The target is baseplate wedge protein gp25 of phage T4: ANINKLYSDIDPEMKMDWNKDVSRSLGLRSIKNSLLGIITTRKGSRPFDPEFGCDLSDQLFENMTPLTADTVERNIESAVRNYEPRIDKLAVNVIPVYDDYTLIVEIRFSVIDNPDDIEQIKLQLASSNRV

The starting design is a 94-residue minibinder: SPRRREVMRRRVRYPSGREYEIVVYQDDNGNIYAELLDEQGRFVMEKDKDINAKLPLDRSIEDYEEFQEILEEMYNLMEEYYQMMQQYYQYYQQ

Modelled complex:
């Protein structure tokens, strides 16, 4: 058999996988996208809700220390708790990559509906002045 | 990276009038990446299987809802390519 024959005979297994996962995947993905949006939005950039977002700036990269990581972690934890109510467990880990002027942000969390299922997102945030 | 190849591309336009281009790449190890480019072809953001977003701290996409829609569309295009390749590999497993 070849790819054209397989493609023309629509695969029921593909349809079932798609239908089975869609609603759970959409819900979890919506939460992950919300977390990404909260962390990457600068406070003051949303006029109707100026407290939305995080106070992260390029000045963080000029004085990157272990204390910088703690400050970023606290800012992210606060923003997430204030603006993403669907989360139960939350742990934020910020890892500076000093050579690359980069912060790796790892967020482990659970959804209220499934509090024992730990999910994760990772972000890589780089200085805008870096080429 | 020099070791990755473009496999899909999709242009998207939002109600703001802004346009972006989503480019999906696959490297020699089979990993799938999505890159977001602005109207001038400048890098905006990248996603891969391990990192949900790689971007500069001074994000060029300021509209929160537009950002959310872009993230979802990047995921959709990566998933579309993944599903296409999964069907192809199932064929070769006979």
């Amino acid at each position: 058999a070849n790819i054209n024959k397989l493609y023309s005979d629509i695969d029921p297994e593909m349809k079932m996988d798609w239908n089975k996962d869609v609603s759970r995947s959409l819900g979890l993905r919506s939460i992950k996208n919300s977390l990404l949006g909260i962390i990457t939005t600068r406070k003051g950039s949303r006029p109707f809700d100026p407290e939305f977002g995080c106070d992260l700036s390029d000045q963080l990269f000029e004085n990157m220390t272990p204390l910088t990581a703690d400050t970023v972690e606290r800012n992210i934890e606060s923003a997430v708790r204030n603006y993403e109510p669907r989360i139960d467990k939350l742990a934020v880990n910020v890892i500076p990559v000093y050579d690359d002027y980069t912060l790796i942000v790892e967020i482990r969390f659970s959804v209220i509906d499934n509090p024992d299922d730990i999910e994760q997102i990772k972000l890589q945030l780089a200085s805008s002045n870096r080429v | 990276s020099p070791r990755r190849r473009e496999v899909m591309r999709r242009r998207v336009r939002y109600p703001s009038g802004r346009e972006y281009e989503i480019v999906v790449y696959q490297d020699d190890n089979g990993n799938i990446y999505a890159e977001l480019l602005d109207e001038q072809g400048r890098f905006v953001m990248e996603k891969d299987k391990d990192i949900n977003a790689k971007l500069p701290l001074d994000r060029s996409i300021e509209d929160y809802e537009e950002f959310q829609e872009i993230l979802e569309e990047m995921y959709n295009l990566m998933e579309e390519y993944y599903q296409m390749m999964q069907q192809y590999y199932q064929y070769y497993q006979q």

The binder's fifth strand pairs with gp25 K122 through A126, the following loop reaches gp25 T40 and F61, and its helix lies against gp25 R29, N33 and L36. Residues belong to the binder unless marked as gp25's. All structures and binding effects here are computed, and none has been tested experimentally. Each candidate modifies the baseline, the best design so far.

## Candidate 1: I51S

Strand residue I51 rests against gp25 K122 and L123. Is it true that I51S would leave binding unaffected?

Result: No, predicted binding drops sharply. No reliable complex emerges, suggesting that serine is too small to support this end of the strand.

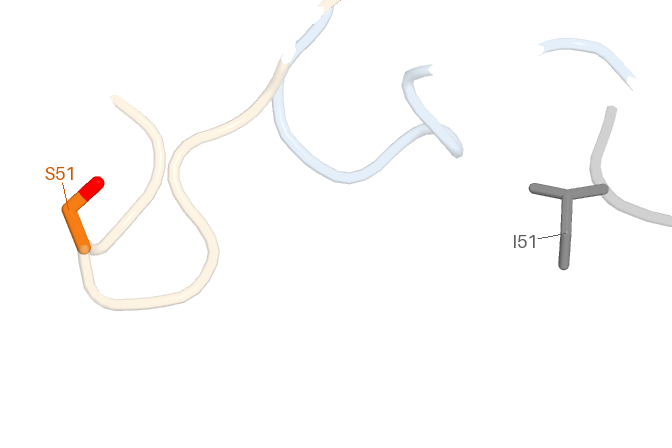
I51S, with the old side chain gray and the new orange; target residues, blue elsewhere, are too distant to appear. Here and below, any dashes link polar atoms that lie close in one sampled model; the text goes by what most predictions agree on, which may be fewer bonds.

## Candidate 2: Q83L

Helix residue Q83 has no lasting target contact. Is Q83L likely to strengthen binding?

Result: No, it is predicted to be neutral. Leucine finds no partner either, which probably explains why.

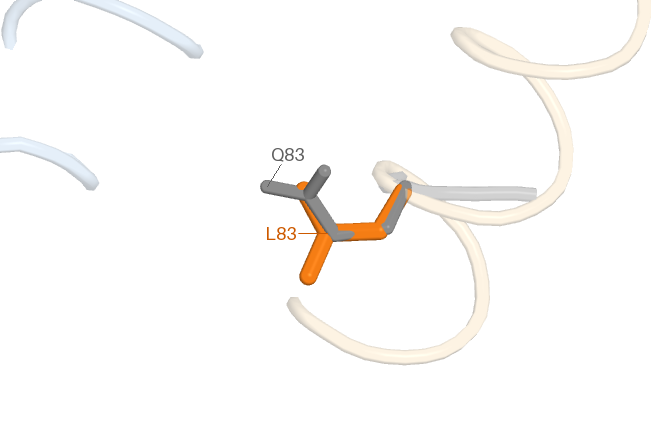
Q83L, with no target residue close enough to draw.

## Candidate 3: N52Y/A53F/Y91T

On the strand, N52 and A53 touch gp25 L36 and pair with gp25 K122 and Q124, respectively. Helix residue Y91 makes no contact. Would this variant bind less well than the baseline?

Result: Yes, less well in the model. F53 reaches gp25 T40, L123 and L125, but Y52 and L55 lose backbone hydrogen bonds. Disturbed pairing may outweigh the added packing, though no swap is isolated.

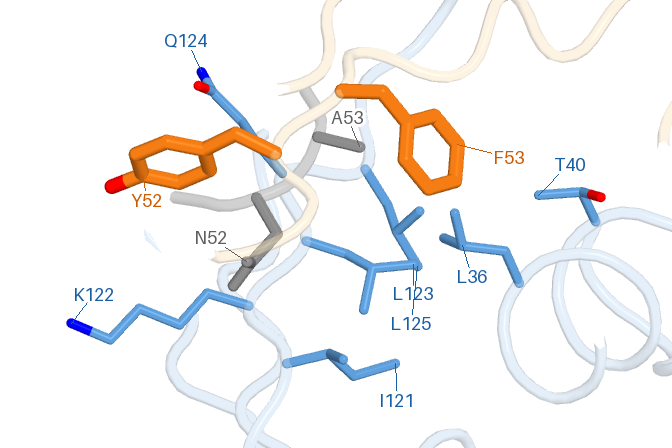
N52Y and A53F beside gp25 L36, T40 and I121 through L125.

## Candidate 4: R59H

Loop residue R59 hydrogen-bonds to gp25 T40 and T41. How does R59H change affinity?

Result: Predicted affinity stays about the same. Histidine still touches gp25 T40 and bonds to its backbone, apparently an adequate substitute.

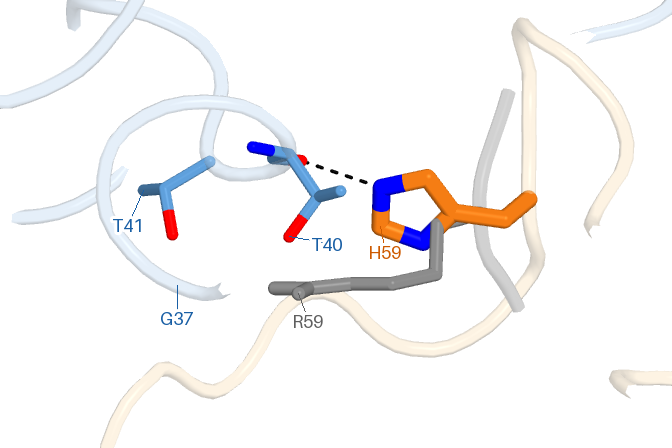
R59H near gp25 G37, T40 and T41.

## Candidate 5: L71Q

Helix residue L71 lies against gp25 N33 and L36. Would you expect L71Q to help the binder engage?

Result: No, modelled engagement seems unaffected. Glutamine only grazes those residues, so close packing here appears dispensable.

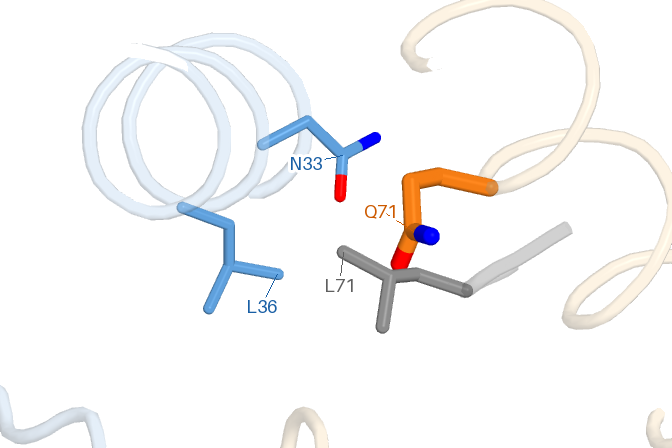
L71Q beside gp25 N33 and L36.

## Candidate 6: S60R

Loop residue S60 has no stable target partner. Is it true that S60R would leave binding unaffected?

Result: No, predicted binding rises, and S60R joins the baseline. Arginine reaches gp25 T40 and R42 and hydrogen-bonds to the backbone of gp25 L56. Meanwhile, E62 replaces D58 in a salt bridge to gp25 R42, perhaps offsetting repulsion between the arginines.

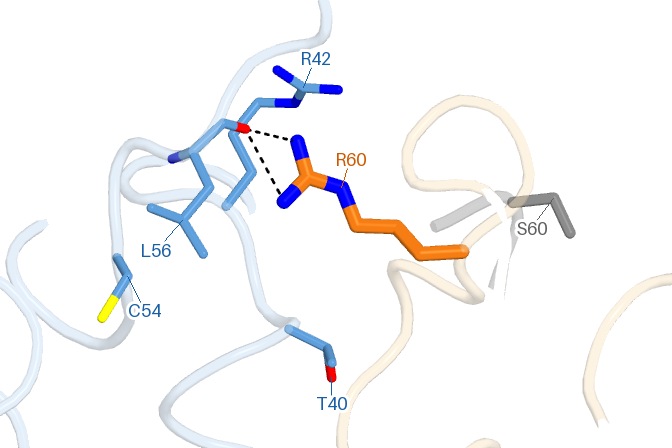
S60R among gp25 T40, R42, C54 and L56.

## Candidate 7: R59Y

In this baseline, R59 no longer holds the target. Is R59Y likely to strengthen binding?

Result: No, it is predicted to weaken binding greatly. Tyrosine just brushes gp25 T40, while R60 and E62 lose contacts. Since histidine is tolerated in the starting design, the larger ring may be unsettling the rearranged loop.

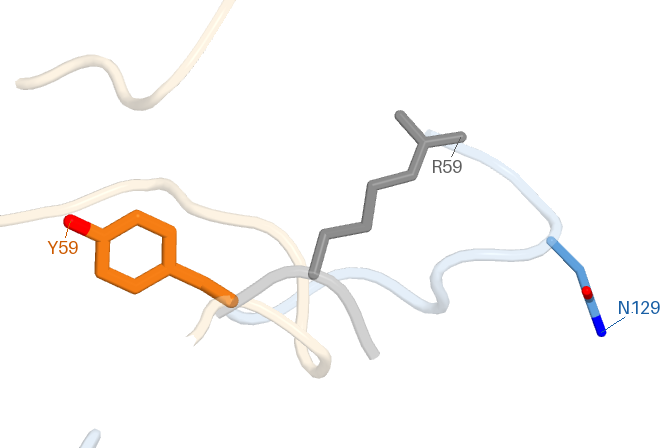
R59Y with gp25 N129.

## Candidate 8: F43Q/E62D/E65D

Loop residue E62 and helix residue E65 form salt bridges with gp25 R42 and R46, respectively. Loop residue F43 makes no contact. Would this variant bind less well than the baseline?

Result: Yes, far less well by prediction. The model finds no convincing placement. Aspartate keeps the charge but may lack the reach, although F43Q could also contribute.

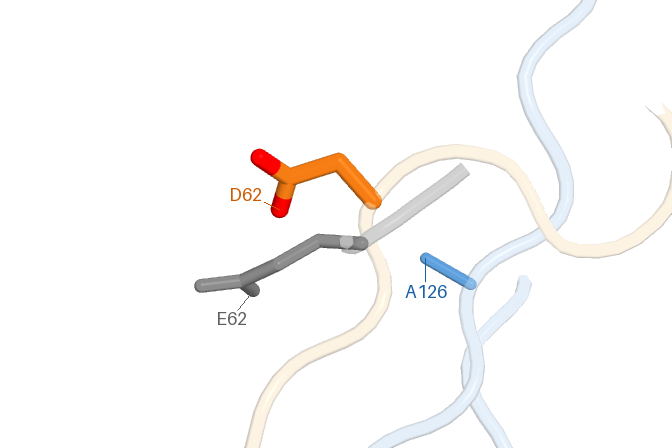
E62D with gp25 A126.

## Candidate 9: L57V

Loop residue L57 nestles among gp25 L56, S57, F61 and L125. How does L57V change affinity?

Result: Computed affinity is essentially unchanged. Valine still touches gp25 L56 and F61 and keeps the backbone bond to gp25 A126, so a smaller hydrophobic group seems sufficient.

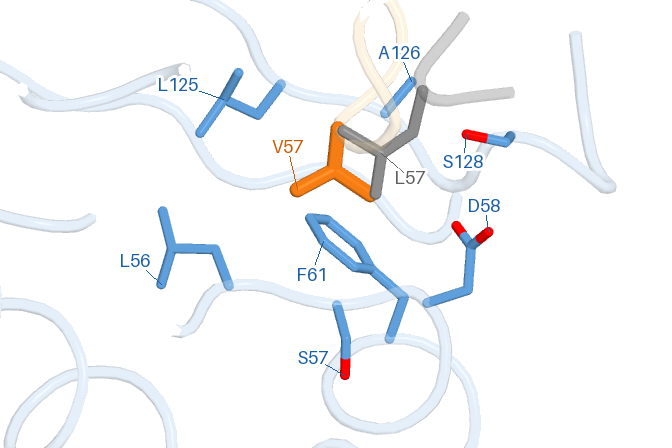
L57V near gp25 L56, F61, L125 and A126.

## Candidate 10: R60W

R60 contacts gp25 T40, R42 and L56. Would you expect R60W to help the binder engage?

Result: No, it is predicted to hinder engagement. Tryptophan covers the same patch, but the hydrogen bond to gp25 L56 and the E62 salt bridge disappear. Bulk apparently cannot replace that polar network.

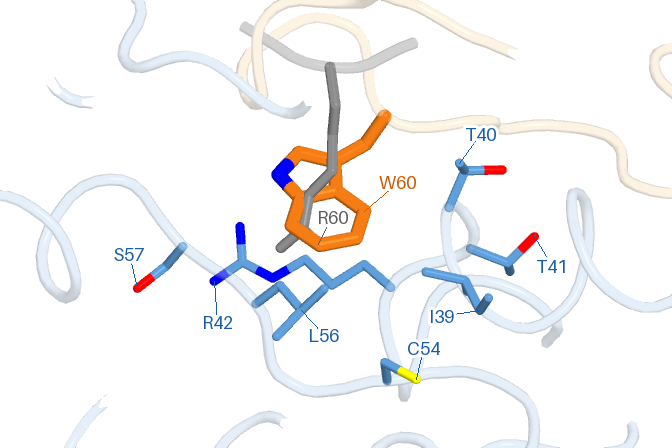
R60W among gp25 T40, T41, R42 and L56.

## Candidate 11: E46V

E46, on the fourth strand, makes no persistent target contact. Is it true that E46V would leave binding unaffected?

Result: Yes, predicted binding is essentially unaffected. The binder shifts, but valine also stays out of the interface.

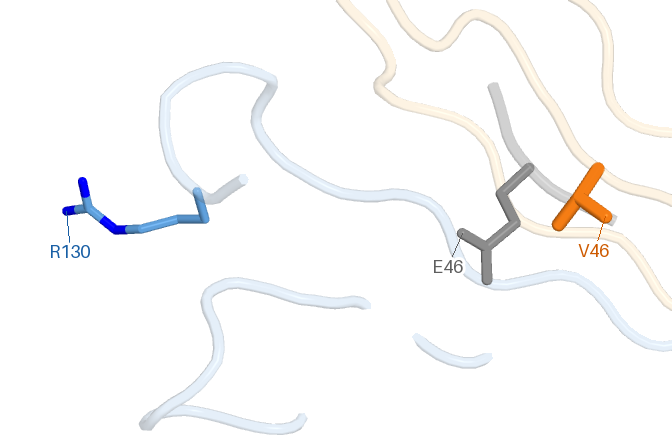
E46V with gp25 R130.

## Candidate 12: K49Q/I51Q/D58E

Loop residue K49 has no steady partner, I51 touches gp25 K122 and L123, and loop residue D58 sits near gp25's own D58. Is this combination likely to strengthen binding?

Result: No, modelled binding weakens. Q49 meets gp25 M16 and W18, Q51 meets gp25 K32, and E58 bonds to gp25 S128. However, N52 loses its pairing with gp25 K122, a possible cost that cannot be assigned to one swap.

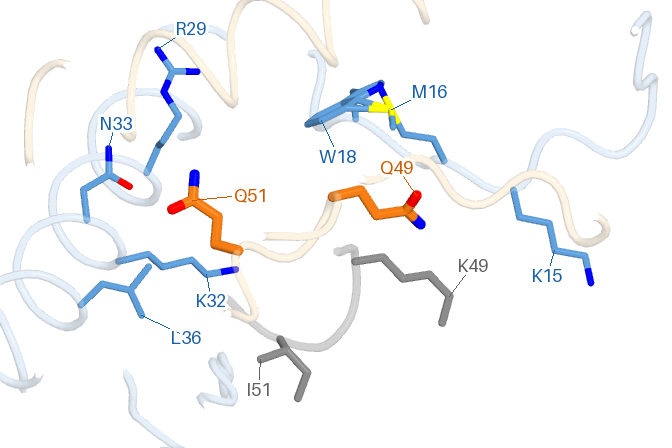
K49Q and I51Q near gp25 M16, W18, R29 and K32.

## Candidate 13: A53V

A53 now offers only a backbone bond to gp25 Q124. Would the A53V variant bind less well than the baseline?

Result: No, it is predicted to bind slightly better, and A53V is kept. Valine touches gp25 L36 and pairs with both gp25 K122 and Q124. Its compact, branched side chain favors strands, which may help.

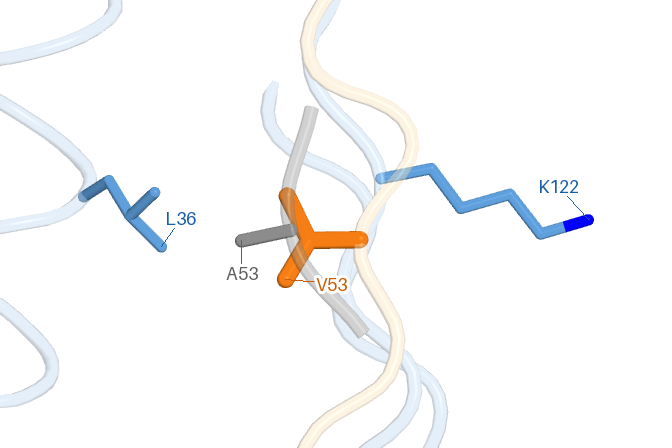
A53V beside gp25 L36 and K122.

## Candidate 14: Y64L/Q68A/E72S

Along the helix, Y64 covers gp25 G37, R46 and F52, Q68 bonds to gp25 N33, and E72 forms a salt bridge with gp25 R29. How do these swaps change affinity?

Result: Predicted affinity falls steeply. L64 keeps tyrosine's neighbors, but A68 and S72 lose touch with the target. The missing polar contacts are a plausible cause, though the swaps are not separated.

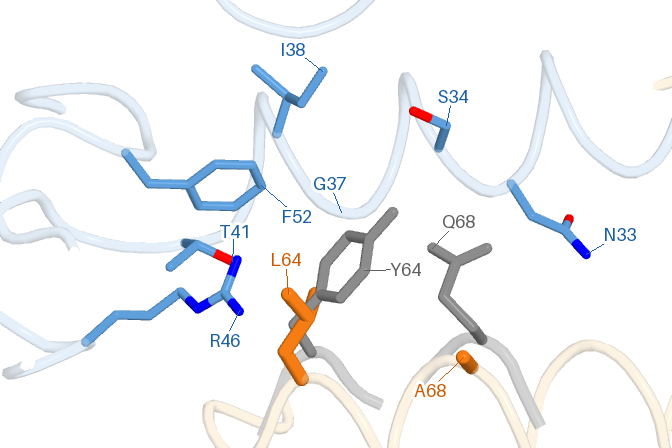
Y64L and Q68A near gp25 N33, G37, R46 and F52.

## Candidate 15: D58E

D58 now hydrogen-bonds to gp25 S128 and touches the like-charged gp25 D58. Would you expect D58E to help the binder engage?

Result: No, predicted engagement suffers badly. No dependable complex forms in the model, leaving no contacts to explain why one extra carbon costs so much.

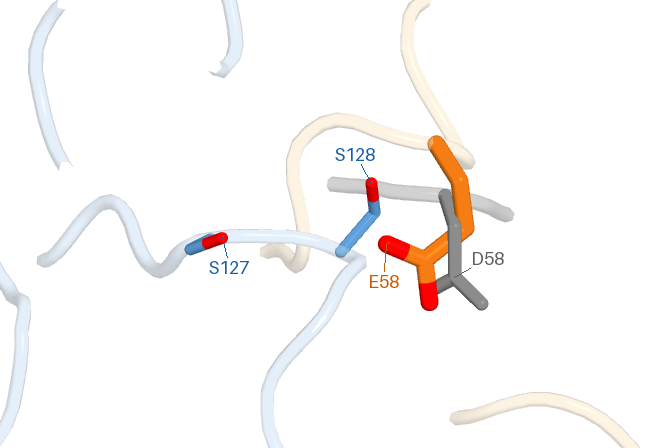
D58E with gp25 S127 and S128.

## Candidate 16: K49Q/I51Q/K54M

K49 now touches gp25 W18, I51 touches gp25 K32 and I121, and strand residue K54 touches gp25 Q124. Is it true that these swaps would leave binding unaffected?

Result: No, predicted binding rises, and all three enter the baseline. Q49 and M54 keep those partners, Q51 lies against gp25 R29 and K32, and N52 and V53 gain contacts with gp25's strand. Snugger pairing may explain the gain. The same glutamines appear in candidate 12, so their context seems to matter.

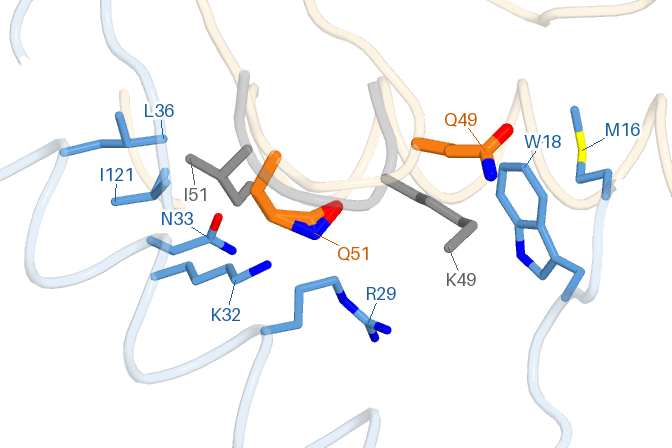
K49Q and I51Q near gp25 W18, R29, K32 and I121.

## Candidate 17: P56W/D58E/Q93Y

P56 ends the strand against gp25 S128, D58 remains near gp25 D58, and helix residue Q93 makes no contact. Is this combination likely to strengthen binding?

Result: No, the prediction is neutral. W56 spreads over gp25 A126 through S128 and E58 adds hydrogen bonds nearby, while Y93 finds no partner. Lost packing at Q49 and L57 may cancel the gains.

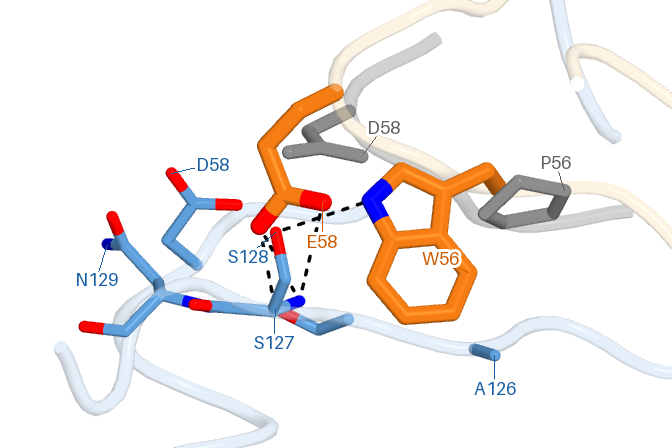
P56W and D58E beside gp25 D58 and A126 through N129.

## What gp25 wants from a binder

Candidate 16 is the best design, carrying K49Q/I51Q/A53V/K54M/S60R, and is predicted to bind far better than the start: SPRRREVMRRRVRYPSGREYEIVVYQDDNGNIYAELLDEQGRFVMEKDQDQNVMLPLDRRIEDYEEFQEILEEMYNLMEEYYQMMQQYYQYYQQ

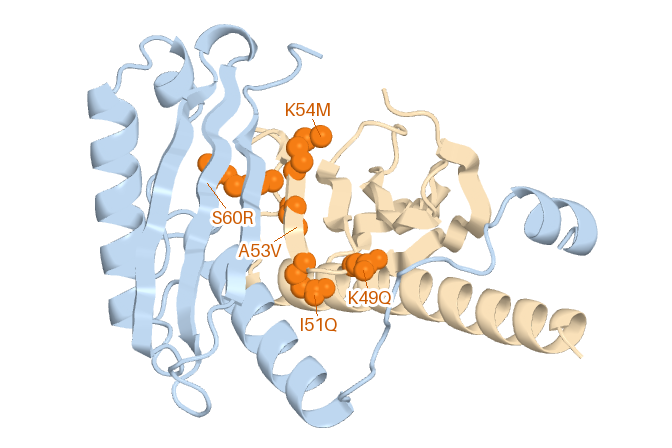
The final complex, with gp25 pale blue, the binder pale orange and the changed side chains as orange spheres.

The predictions favor a strand that stays paired with gp25 K122 through A126, with compact valine at 53 and hydrophobic side chains at 55 and 57. Position 51 accommodates isoleucine or, alongside Q49, V53 and M54, glutamine.

In the loop and helix, they favor arginine at 60 and glutamates at 62, 65 and 72 facing gp25 R42, R46 and R29, with Y64 and Q68 retained against the target's helix.

They disfavor serine at 51, tyrosine at 59, tryptophan at 60 and D58E on its own. Combinations that put aromatic rings at 52 and 53, shorten the acids at 62 and 65, or trim 64, 68 and 72 together also fare poorly. Added contacts seem to bring little when they come at the expense of strand pairing or the polar network.